# Supplementary Note: Single-Residue Substitutions in a Minibinder Against an Actinomycete Endonuclease VII Domain-Containing Protein

The target was an endonuclease VII domain-containing protein from Actinomycetes; the sequence used may be one domain of it. The family's namesake, from phage T4, is known for cutting branched DNA. The binder was a 69-residue minibinder. Structures and binding effects alike were computed, and however plausible they look, they remain predictions only.

Target sequence: MRRKTSEKPSGTSTVGLKRMGARGCRDCGAESKRPAPHPGPRCASHHREVVRERKLRAHGQRVEATYSITSEQYWALYQAQNGRCAICQRSTGASRKLSVDHDHKCCPGPTSCGKCVRCLACRPCNDMLGRMRDDVDSFRRAIRVLIDHPAQSVLNSLDIQEG

Starting design: QTEEERLEKSFERHLELLEEDKDPKRVARKARVILKELRKYYDRGEYKPVAEKFMKKFEEILRKAEAAQ

Here is the predicted structure of the unmutated complex.
């Protein structure tokens, strides 16, 4: 299920839950008799909203504990990157939220002081940085390979000798 | 600079950040993440002097943060 990025700064709360002969949704208004068909106090719509809010809160707490940036800062980075991975510019984080990338020369291992956060990246792009050991010269050499095709200089040299 | 030296400097920075943070719930959450990492190093026998030093420091921070809640 794909959804646009959204911020819901607050969830709904139980208001005026009435005691009746059958259970009703806690978050629907008192005039609504919408049932709560799931295990729990809410209709399907409000239940999904509460679950989403809980997941967003949990994500923000993990980001803060691990990378020392707030949930607000995380989503500000997301917006600044146009809702896409900073590297590939294709992944939106819909199925798996974009990872926080940080400079491992500053903070080795999985935690960051916050000042060495570099961007948000999808898991494959974040893993690529690690496989190249965050080494700028390796990336520069990869760029040269893509542009110059260095094998061709050698191969052309050998072909010239045939004549 | 060795990996162990980088780790030590990194944990010193995190220690300073937690000592300045006034929110005991946030301090406790961050300390638990850091202690989980340090426990992994300790259990694997990696970077033992750094792991032992900082486990003691972050355990004290966690204890104080939990007491302050």
């Amino acid at each position: 299920m794909r959804r646009k990025t959204s911020e819901k700064p607050s969830g709904t709360s139980t208001v005026g839950l009435k005691r009746m002969g059958a259970r009703g949704c806690r978050d629907c208004g008192a005039e609504s008799k919408r049932p709560a068909p799931h295990p729990g106090p809410r209709c399907a719509s409000h239940h999904r909203e509460v679950v989403r809010e809980r997941k967003l809160r949990a994500h923000g707490q993990r980001v803060e504990a691990t990378y020392s940036i707030t949930s607000e800062q995380y989503w500000a980075l997301y917006q600044a990157q146009n809702g896409r991975c900073a590297i590939c510019q294709r992944s939106t984080g819909a199925s798996r939220k974009l990872s926080v990338d940080h400079d491992h020369k500053c903070c080795p291992g999985p935690t960051s002081c916050g000042k060495c956060v570099r961007c948000l990246a999808c898991r494959p792009c974040n893993d690529m940085l690690g496989r190249m050991r965050d080494d700028v010269d390796s990336f520069r050499r990869a760029i040269r390979v893509l542009i110059d095709h260095p094998a061709q200089s050698v191969l052309n040299s050998l072909d010239i000798q045939e004549g | 600079q060795t990996e162990e030296e980088r780790l030590e400097k990194s944990f010193e920075r995190h220690l300073e950040l937690l000592e300045e943070d006034k929110d005991p719930k946030r301090v406790a959450r961050k300390a638990r993440v850091i202690l989980k990492e340090l426990r992994k190093y300790y259990d694997r026998g990696e970077y033992k002097p750094v792991a032992e030093k900082f486990m003691k420091k972050f355990e004290e921070i966690l204890r104080k943060a939990e007491a302050a809640q």

The site on the target combined a helical stretch (Gln61, Glu64, Ala65 and Thr66) with loop residues Ser68 and His104 to Cys113. It therefore offered one acidic side chain, small nonpolar and polar surfaces, and a loop rich in cysteine, proline and glycine with exposed backbone.

Two binder helices covered this site in the starting model. On helix 1, Arg6 and Leu7 lay against Pro108, with Arg6 also touching Lys105. The Arg13 side chain hydrogen-bonded to the backbone of Cys106, His14 sat over Thr111, Ser112 and Cys113, and Leu17 met Cys113. On helix 2, Arg26 and Arg29 formed salt bridges with Glu64, Lys30 covered Glu64 and Ala65, Val33 met Ala65, and Glu37 contacted Pro110 and hydrogen-bonded to Thr111.

Each candidate below was built on the working design, meaning the best design up to that point, and was compared with it.

## 1. Candidate K30D

The substitution K30D replaced a lysine on binder helix 2. In the starting design, Lys30 packed against target residues Glu64 and Ala65.

K30D was predicted to weaken binding, and the starting design remained the working design. The model gave no reliable placement for Asp30, so its new contacts could not be read. A likely reason is charge: lysine is positive and suits a neighbour such as Glu64, whereas aspartate is negative and would be repelled by it.

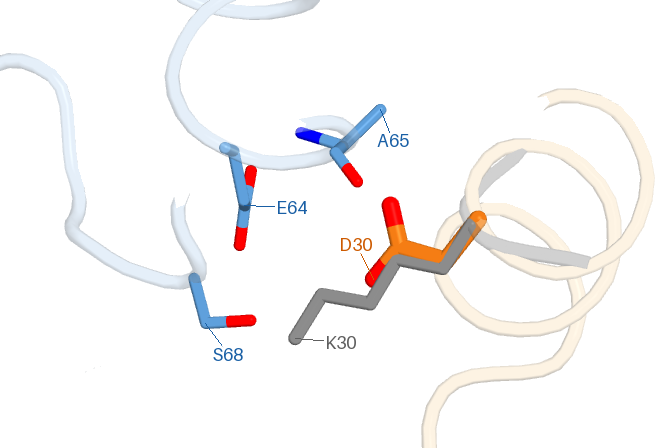
Close-up of K30D laid onto the earlier design's pose, with the old side chain in gray, the new one in orange and target residues Glu64, Ala65 and Ser68 in blue. Here and below, any dashes link polar atoms that lie close in one sampled model; some don't hold up in repeat predictions, and the text doesn't count them.

## 2. Candidate I34M

The substitution I34M changed a helix 2 residue one turn along from Lys30. Ile34 had no steady contact with the target, although it lay in the helix that faced Thr111 and Ala65.

The modelled interaction became much stronger, and I34M was carried forward into the working design. Met34 now packed against target Thr111. Elsewhere, binder Glu3 came to rest on Pro108 and Ser10 on Cys107. Methionine's longer, flexible nonpolar side chain probably reached a surface that isoleucine did not, though the contacts alone cannot apportion the gain between Met34 and the changes on helix 1.

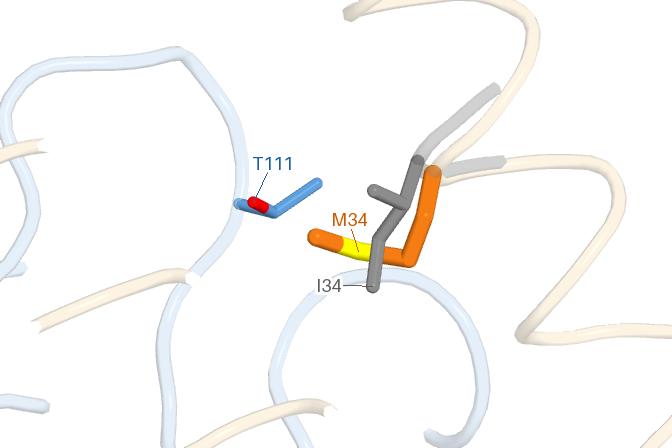
Close-up of I34M with target residue Thr111.

## 3. Candidate R13N

The substitution R13N fell on helix 1. In the working design, the side chain of Arg13 hydrogen-bonded to the backbone of target Cys106 and also packed against Cys113.

This candidate was predicted to weaken binding by a wide margin, and it was set aside. Asn13 had no dependable modelled position from which to read contacts. Asparagine is polar, but it is shorter than arginine and uncharged, so it was probably a poor substitute for a side chain that served both contacts.

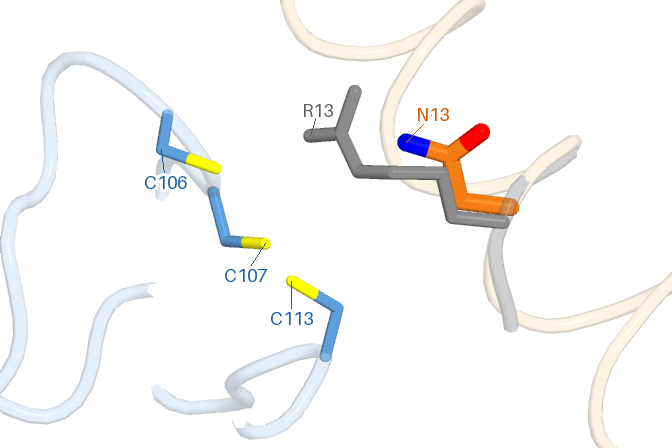
Close-up of R13N with target residues Cys106, Cys107 and Cys113.

## 4. Candidate L17N

The substitution L17N altered the residue one turn beyond Arg13 on helix 1. Leu17 made a nonpolar contact with target Cys113.

Predicted binding was essentially unchanged, and the working design stayed as it was. The Asn17 side chain hydrogen-bonded to the backbone of Cys113, while the hydrogen bond between binder Lys30 and target Ser68 disappeared. One polar contact gained and another lost may have roughly offset each other, along with the lost nonpolar packing.

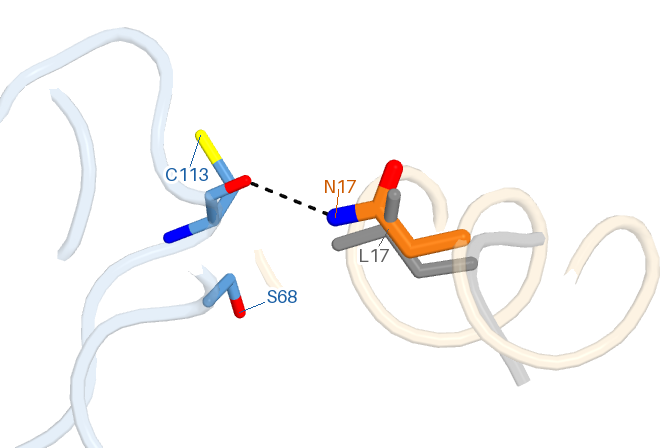
Close-up of L17N with target residues Ser68 and Cys113.

## 5. Candidate H14S

The substitution H14S replaced a histidine near the middle of the helix 1 interface. His14 packed against three consecutive target loop residues, Thr111, Ser112 and Cys113.

The modelled interaction became far weaker, so His14 was retained. Ser14 could not be placed with confidence. Serine is much smaller than histidine and has no aromatic ring, so it probably could not cover the same stretch of loop.

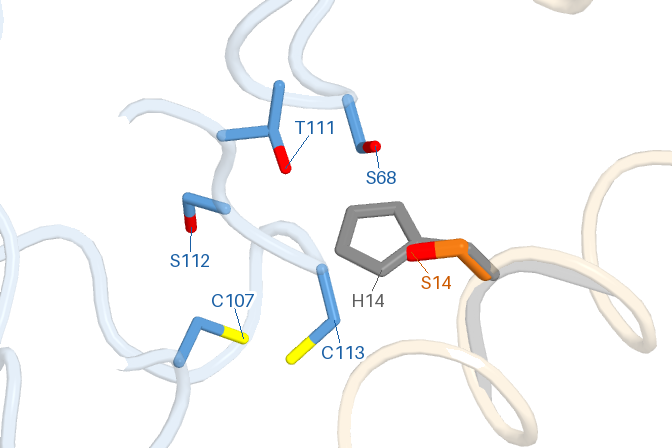
Close-up of H14S laid onto the earlier design's pose, with target residues Ser68, Cys107, Thr111, Ser112 and Cys113.

## 6. Candidate R29Q

The substitution R29Q exchanged a charged helix 2 side chain for a neutral polar one. Arg29 packed against target Gln61 in the working design; its salt bridge with Glu64, seen in the starting model, was no longer among the listed contacts.

R29Q was predicted to weaken binding strongly and was not kept. Yet Gln29 still touched Gln61 and added a contact with Ala65, so contact loss does not explain the result. The missing positive charge, in a region that includes acidic Glu64, is a possible cause.

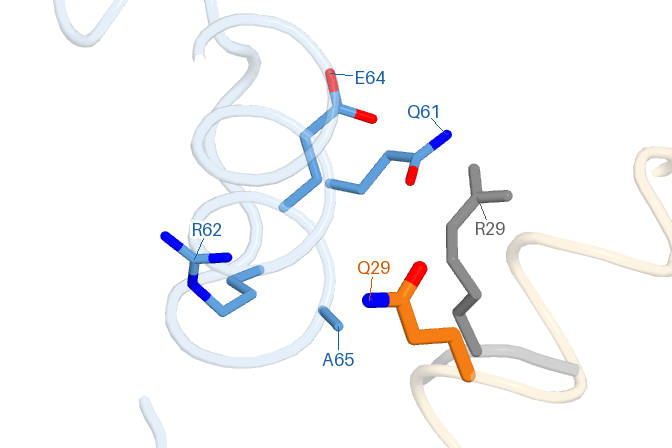
Close-up of R29Q with target residues Gln61, Arg62, Glu64 and Ala65.

## 7. Candidate S10W

The substitution S10W placed a large aromatic residue on helix 1. Ser10 packed against target Cys107, a contact that had appeared together with I34M.

A large loss of predicted binding followed, and Ser10 stayed in the working design. No trustworthy position emerged for Trp10. Size offers the simplest explanation: serine fits a close approach to the loop, whereas tryptophan's bulk would probably disturb it.

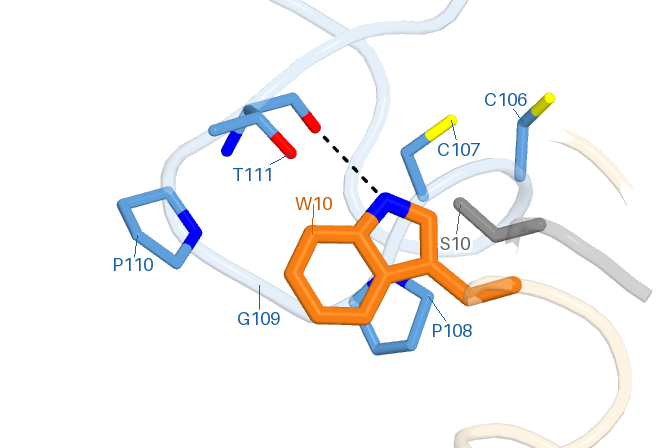
Close-up of S10W with target residues Cys106 to Thr111.

## 8. Candidate R13P

The substitution R13P returned to the helix 1 arginine that hydrogen-bonded to the backbone of target Cys106 and packed against Cys113.

Binding was again predicted to weaken greatly, and the working design did not change. The placement of Pro13 was too uncertain to show contacts. Proline lacks arginine's charge and hydrogen-bonding side chain, and it also tends to disrupt helices, so either effect could have contributed.

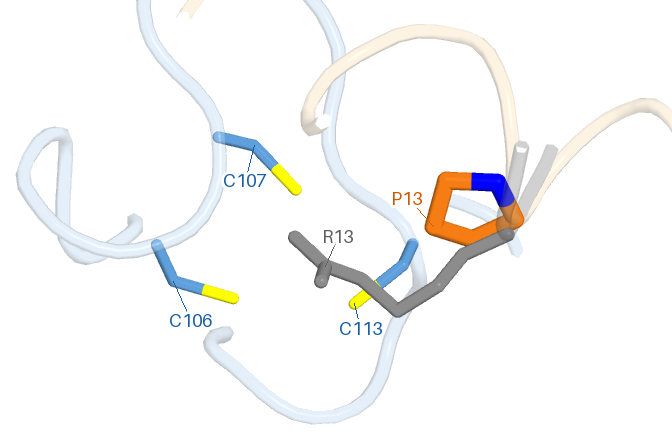
Close-up of R13P with target residues Cys106, Cys107 and Cys113.

## 9. Candidate R13F

The substitution R13F tested a large aromatic side chain at the same position, where Arg13 held the Cys106 backbone and lay against Cys113.

The modelled interaction was much weaker, and arginine was retained. Phe13 had no reliable pose. Phenylalanine has bulk but neither a charge nor a side-chain hydrogen bond to offer, which suggests that filling space was not enough beside this exposed backbone.

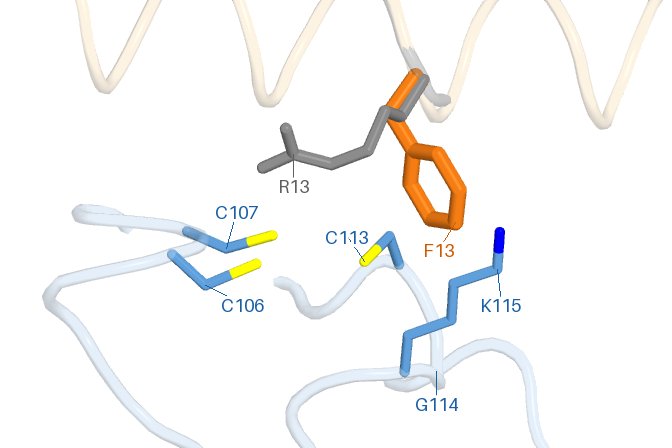
Close-up of R13F laid onto the earlier design's pose, with target residues Cys106, Cys107, Cys113, Gly114 and Lys115.

## 10. Candidate H14Q

The substitution H14Q put a neutral, polar and flexible side chain where His14 packed over target Thr111, Ser112 and Cys113.

H14Q was predicted to weaken binding by a large amount, and it was not carried forward. The model left the contacts of Gln14 unresolved. Glutamine can form hydrogen bonds but lacks an aromatic ring, so polarity alone probably did not replace what histidine supplied.

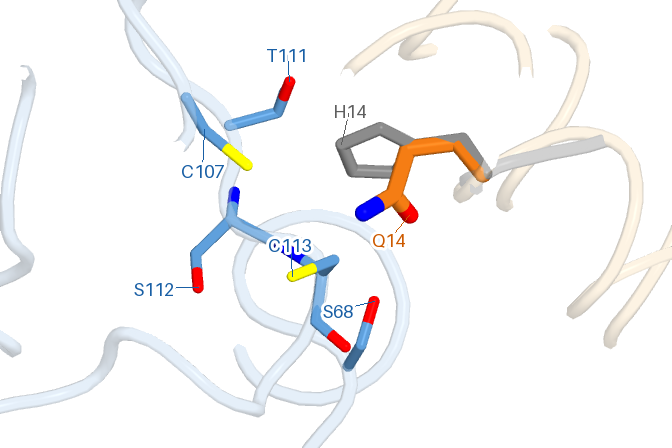
Close-up of H14Q laid onto the earlier design's pose, with target residues Ser68, Cys107, Thr111, Ser112 and Cys113.

## 11. Candidate V33H

The substitution V33H changed a small nonpolar residue on helix 2. Val33 made only light contact with target Ala65, Thr66 and Thr111.

Despite those modest contacts, the predicted loss of binding was large, and valine remained. His33 was not positioned confidently. Histidine is bulkier and more polar than valine, and so was probably ill suited to a tight spot beside Ala65.

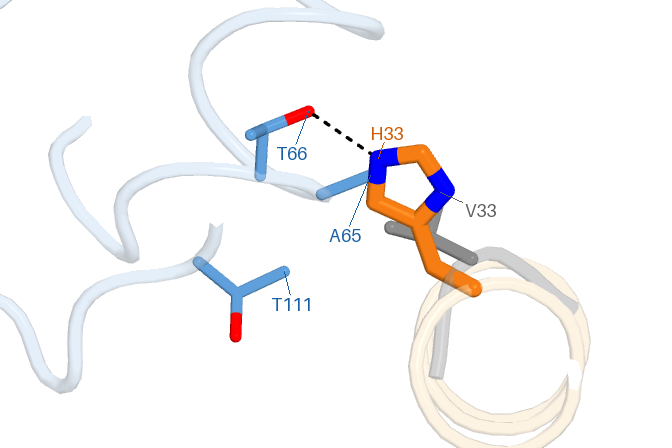
Close-up of V33H with target residues Ala65, Thr66 and Thr111.

## 12. Candidate Y41K

The substitution Y41K lay farther along helix 2, where Tyr41 grazed target Gly109 and Pro110.

The modelled interaction became weaker, though the drop was smaller than for V33H, and Y41K was set aside. Lys41 held no lasting contact with the target, and binder Glu3 lost its packing against Pro108. Tyrosine's aromatic ring suits a proline and glycine surface better than lysine's charged, flexible chain, which may account for part of the loss.

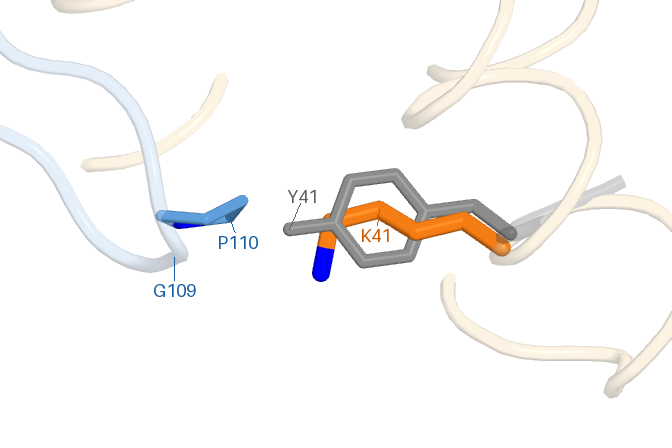
Close-up of Y41K with target residues Gly109 and Pro110.

## 13. Candidate H14M

The substitution H14M introduced a long nonpolar side chain at the position where His14 covered target Thr111, Ser112 and Cys113.

Predicted binding fell sharply once more, leaving His14 in place. Met14 lacked a settled pose. Methionine has reach and nonpolar surface but no aromatic ring, a feature also absent from the serine and glutamine variants.

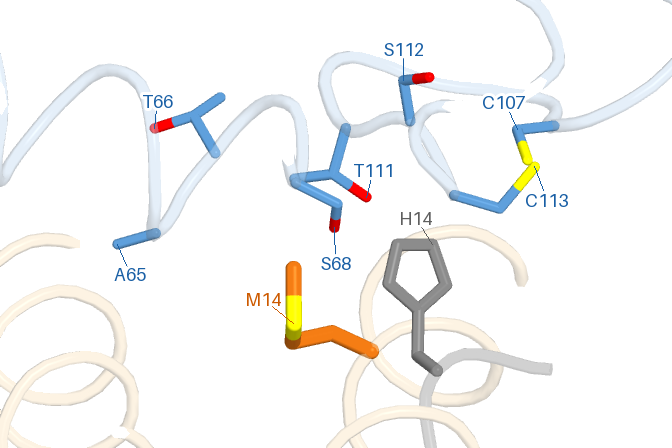
Close-up of H14M with target residues Ala65, Thr66, Ser68, Cys107, Thr111, Ser112 and Cys113.

## 14. Candidate R13Q

The substitution R13Q offered a longer neutral amide than asparagine at the position where Arg13 bonded to the Cys106 backbone and packed against Cys113.

The candidate was predicted to bind far more weakly, and Arg13 was kept. Its new contacts could not be determined. Glutamine can hydrogen-bond but carries no charge; the loss of positive charge is common to all four replacements tried here.

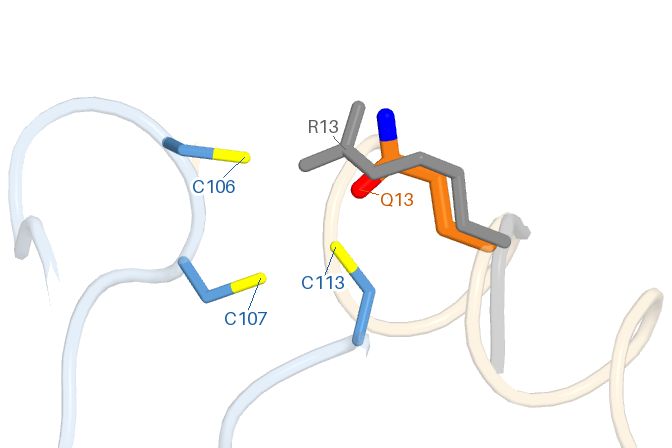
Close-up of R13Q with target residues Cys106, Cys107 and Cys113.

## 15. Candidate R29G

The substitution R29G removed nearly the whole side chain from the helix 2 position that packed against target Gln61.

A severe weakening was predicted, and the working design was unchanged. Gly29 only brushed Ala65, while neighbouring Val33 packed more firmly against that same residue. That compensation was evidently insufficient. Glycine, like glutamine, lacks arginine's positive charge, and it also gives up the side chain's reach.

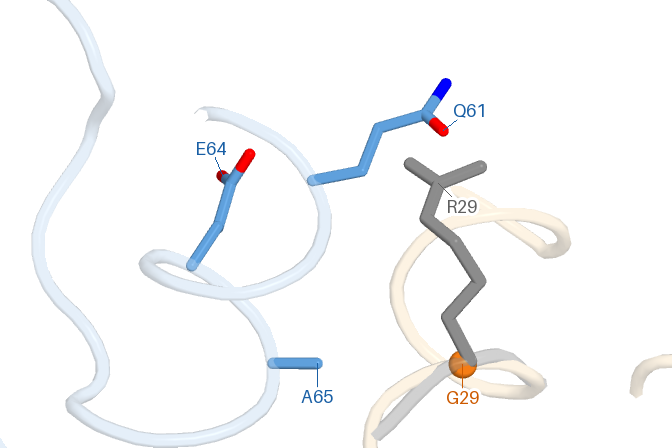
Close-up of R29G with target residues Gln61, Glu64 and Ala65.

## 16. Candidate L17I

The substitution L17I exchanged one nonpolar residue for another of equal size but different branching. Leu17 packed against target Cys113.

L17I was predicted to strengthen binding, and it was carried forward with I34M. Ile17 packed against Cys113 just as leucine had, so the listed contacts do not explain the gain. A slightly better fit of the branched side chain is possible.

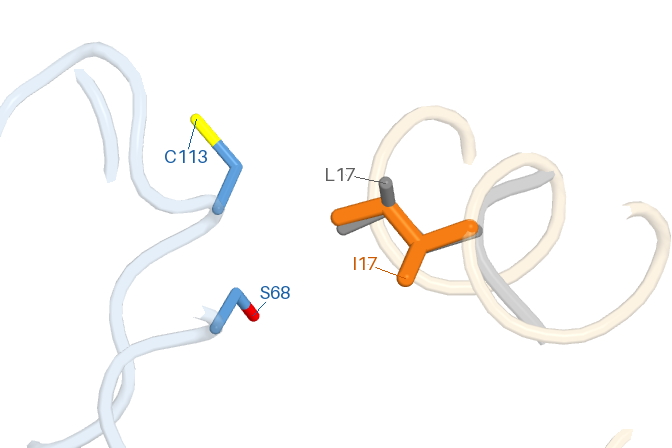
Close-up of L17I with target residues Ser68 and Cys113.

## The final design

The best design overall combined I34M and L17I, and its predicted binding was much stronger than that of the starting design. Its modelled interface was confident.

Final design: QTEEERLEKSFERHLEILEEDKDPKRVARKARVMLKELRKYYDRGEYKPVAEKFMKKFEEILRKAEAAQ

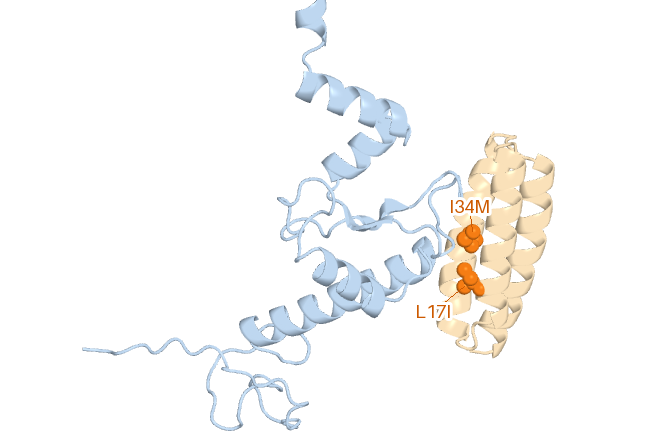
The whole final complex, with the target in pale blue, the binder in pale orange and the side chains that differ from the starting design as orange spheres.

## What this target wants from a binder

The predictions favor two neighbouring helices, one along the cysteine- and proline-rich loop and the other spanning from Gln61 to Pro110. On helix 1, position 13 favored arginine, whose side chain reached the Cys106 backbone; neutral polar, aromatic and proline replacements all fared much worse. Position 14 favored histidine over Thr111 to Cys113, and small, polar or flexible nonpolar substitutes did not serve. Position 10 favored a small residue near Cys107 over tryptophan. Position 17 was more tolerant: asparagine matched leucine, and isoleucine improved on it.

On helix 2, position 29 favored arginine, since neither glutamine nor glycine sufficed. Position 30 favored a positive charge over a negative one near Glu64. A compact nonpolar residue suited position 33 better than histidine, a long nonpolar one suited position 34 beside Thr111, and an aromatic one suited position 41 better than lysine. Several of these preferences rest on a single substitution. Arg6, Leu7 and Glu37 also made contacts in the final model, but they were never varied, so their importance remains open.

What the predictions advise against is removing positive charge at positions 13, 29 and 30, replacing His14 with a non-aromatic residue, or forcing bulk against the loop at position 10.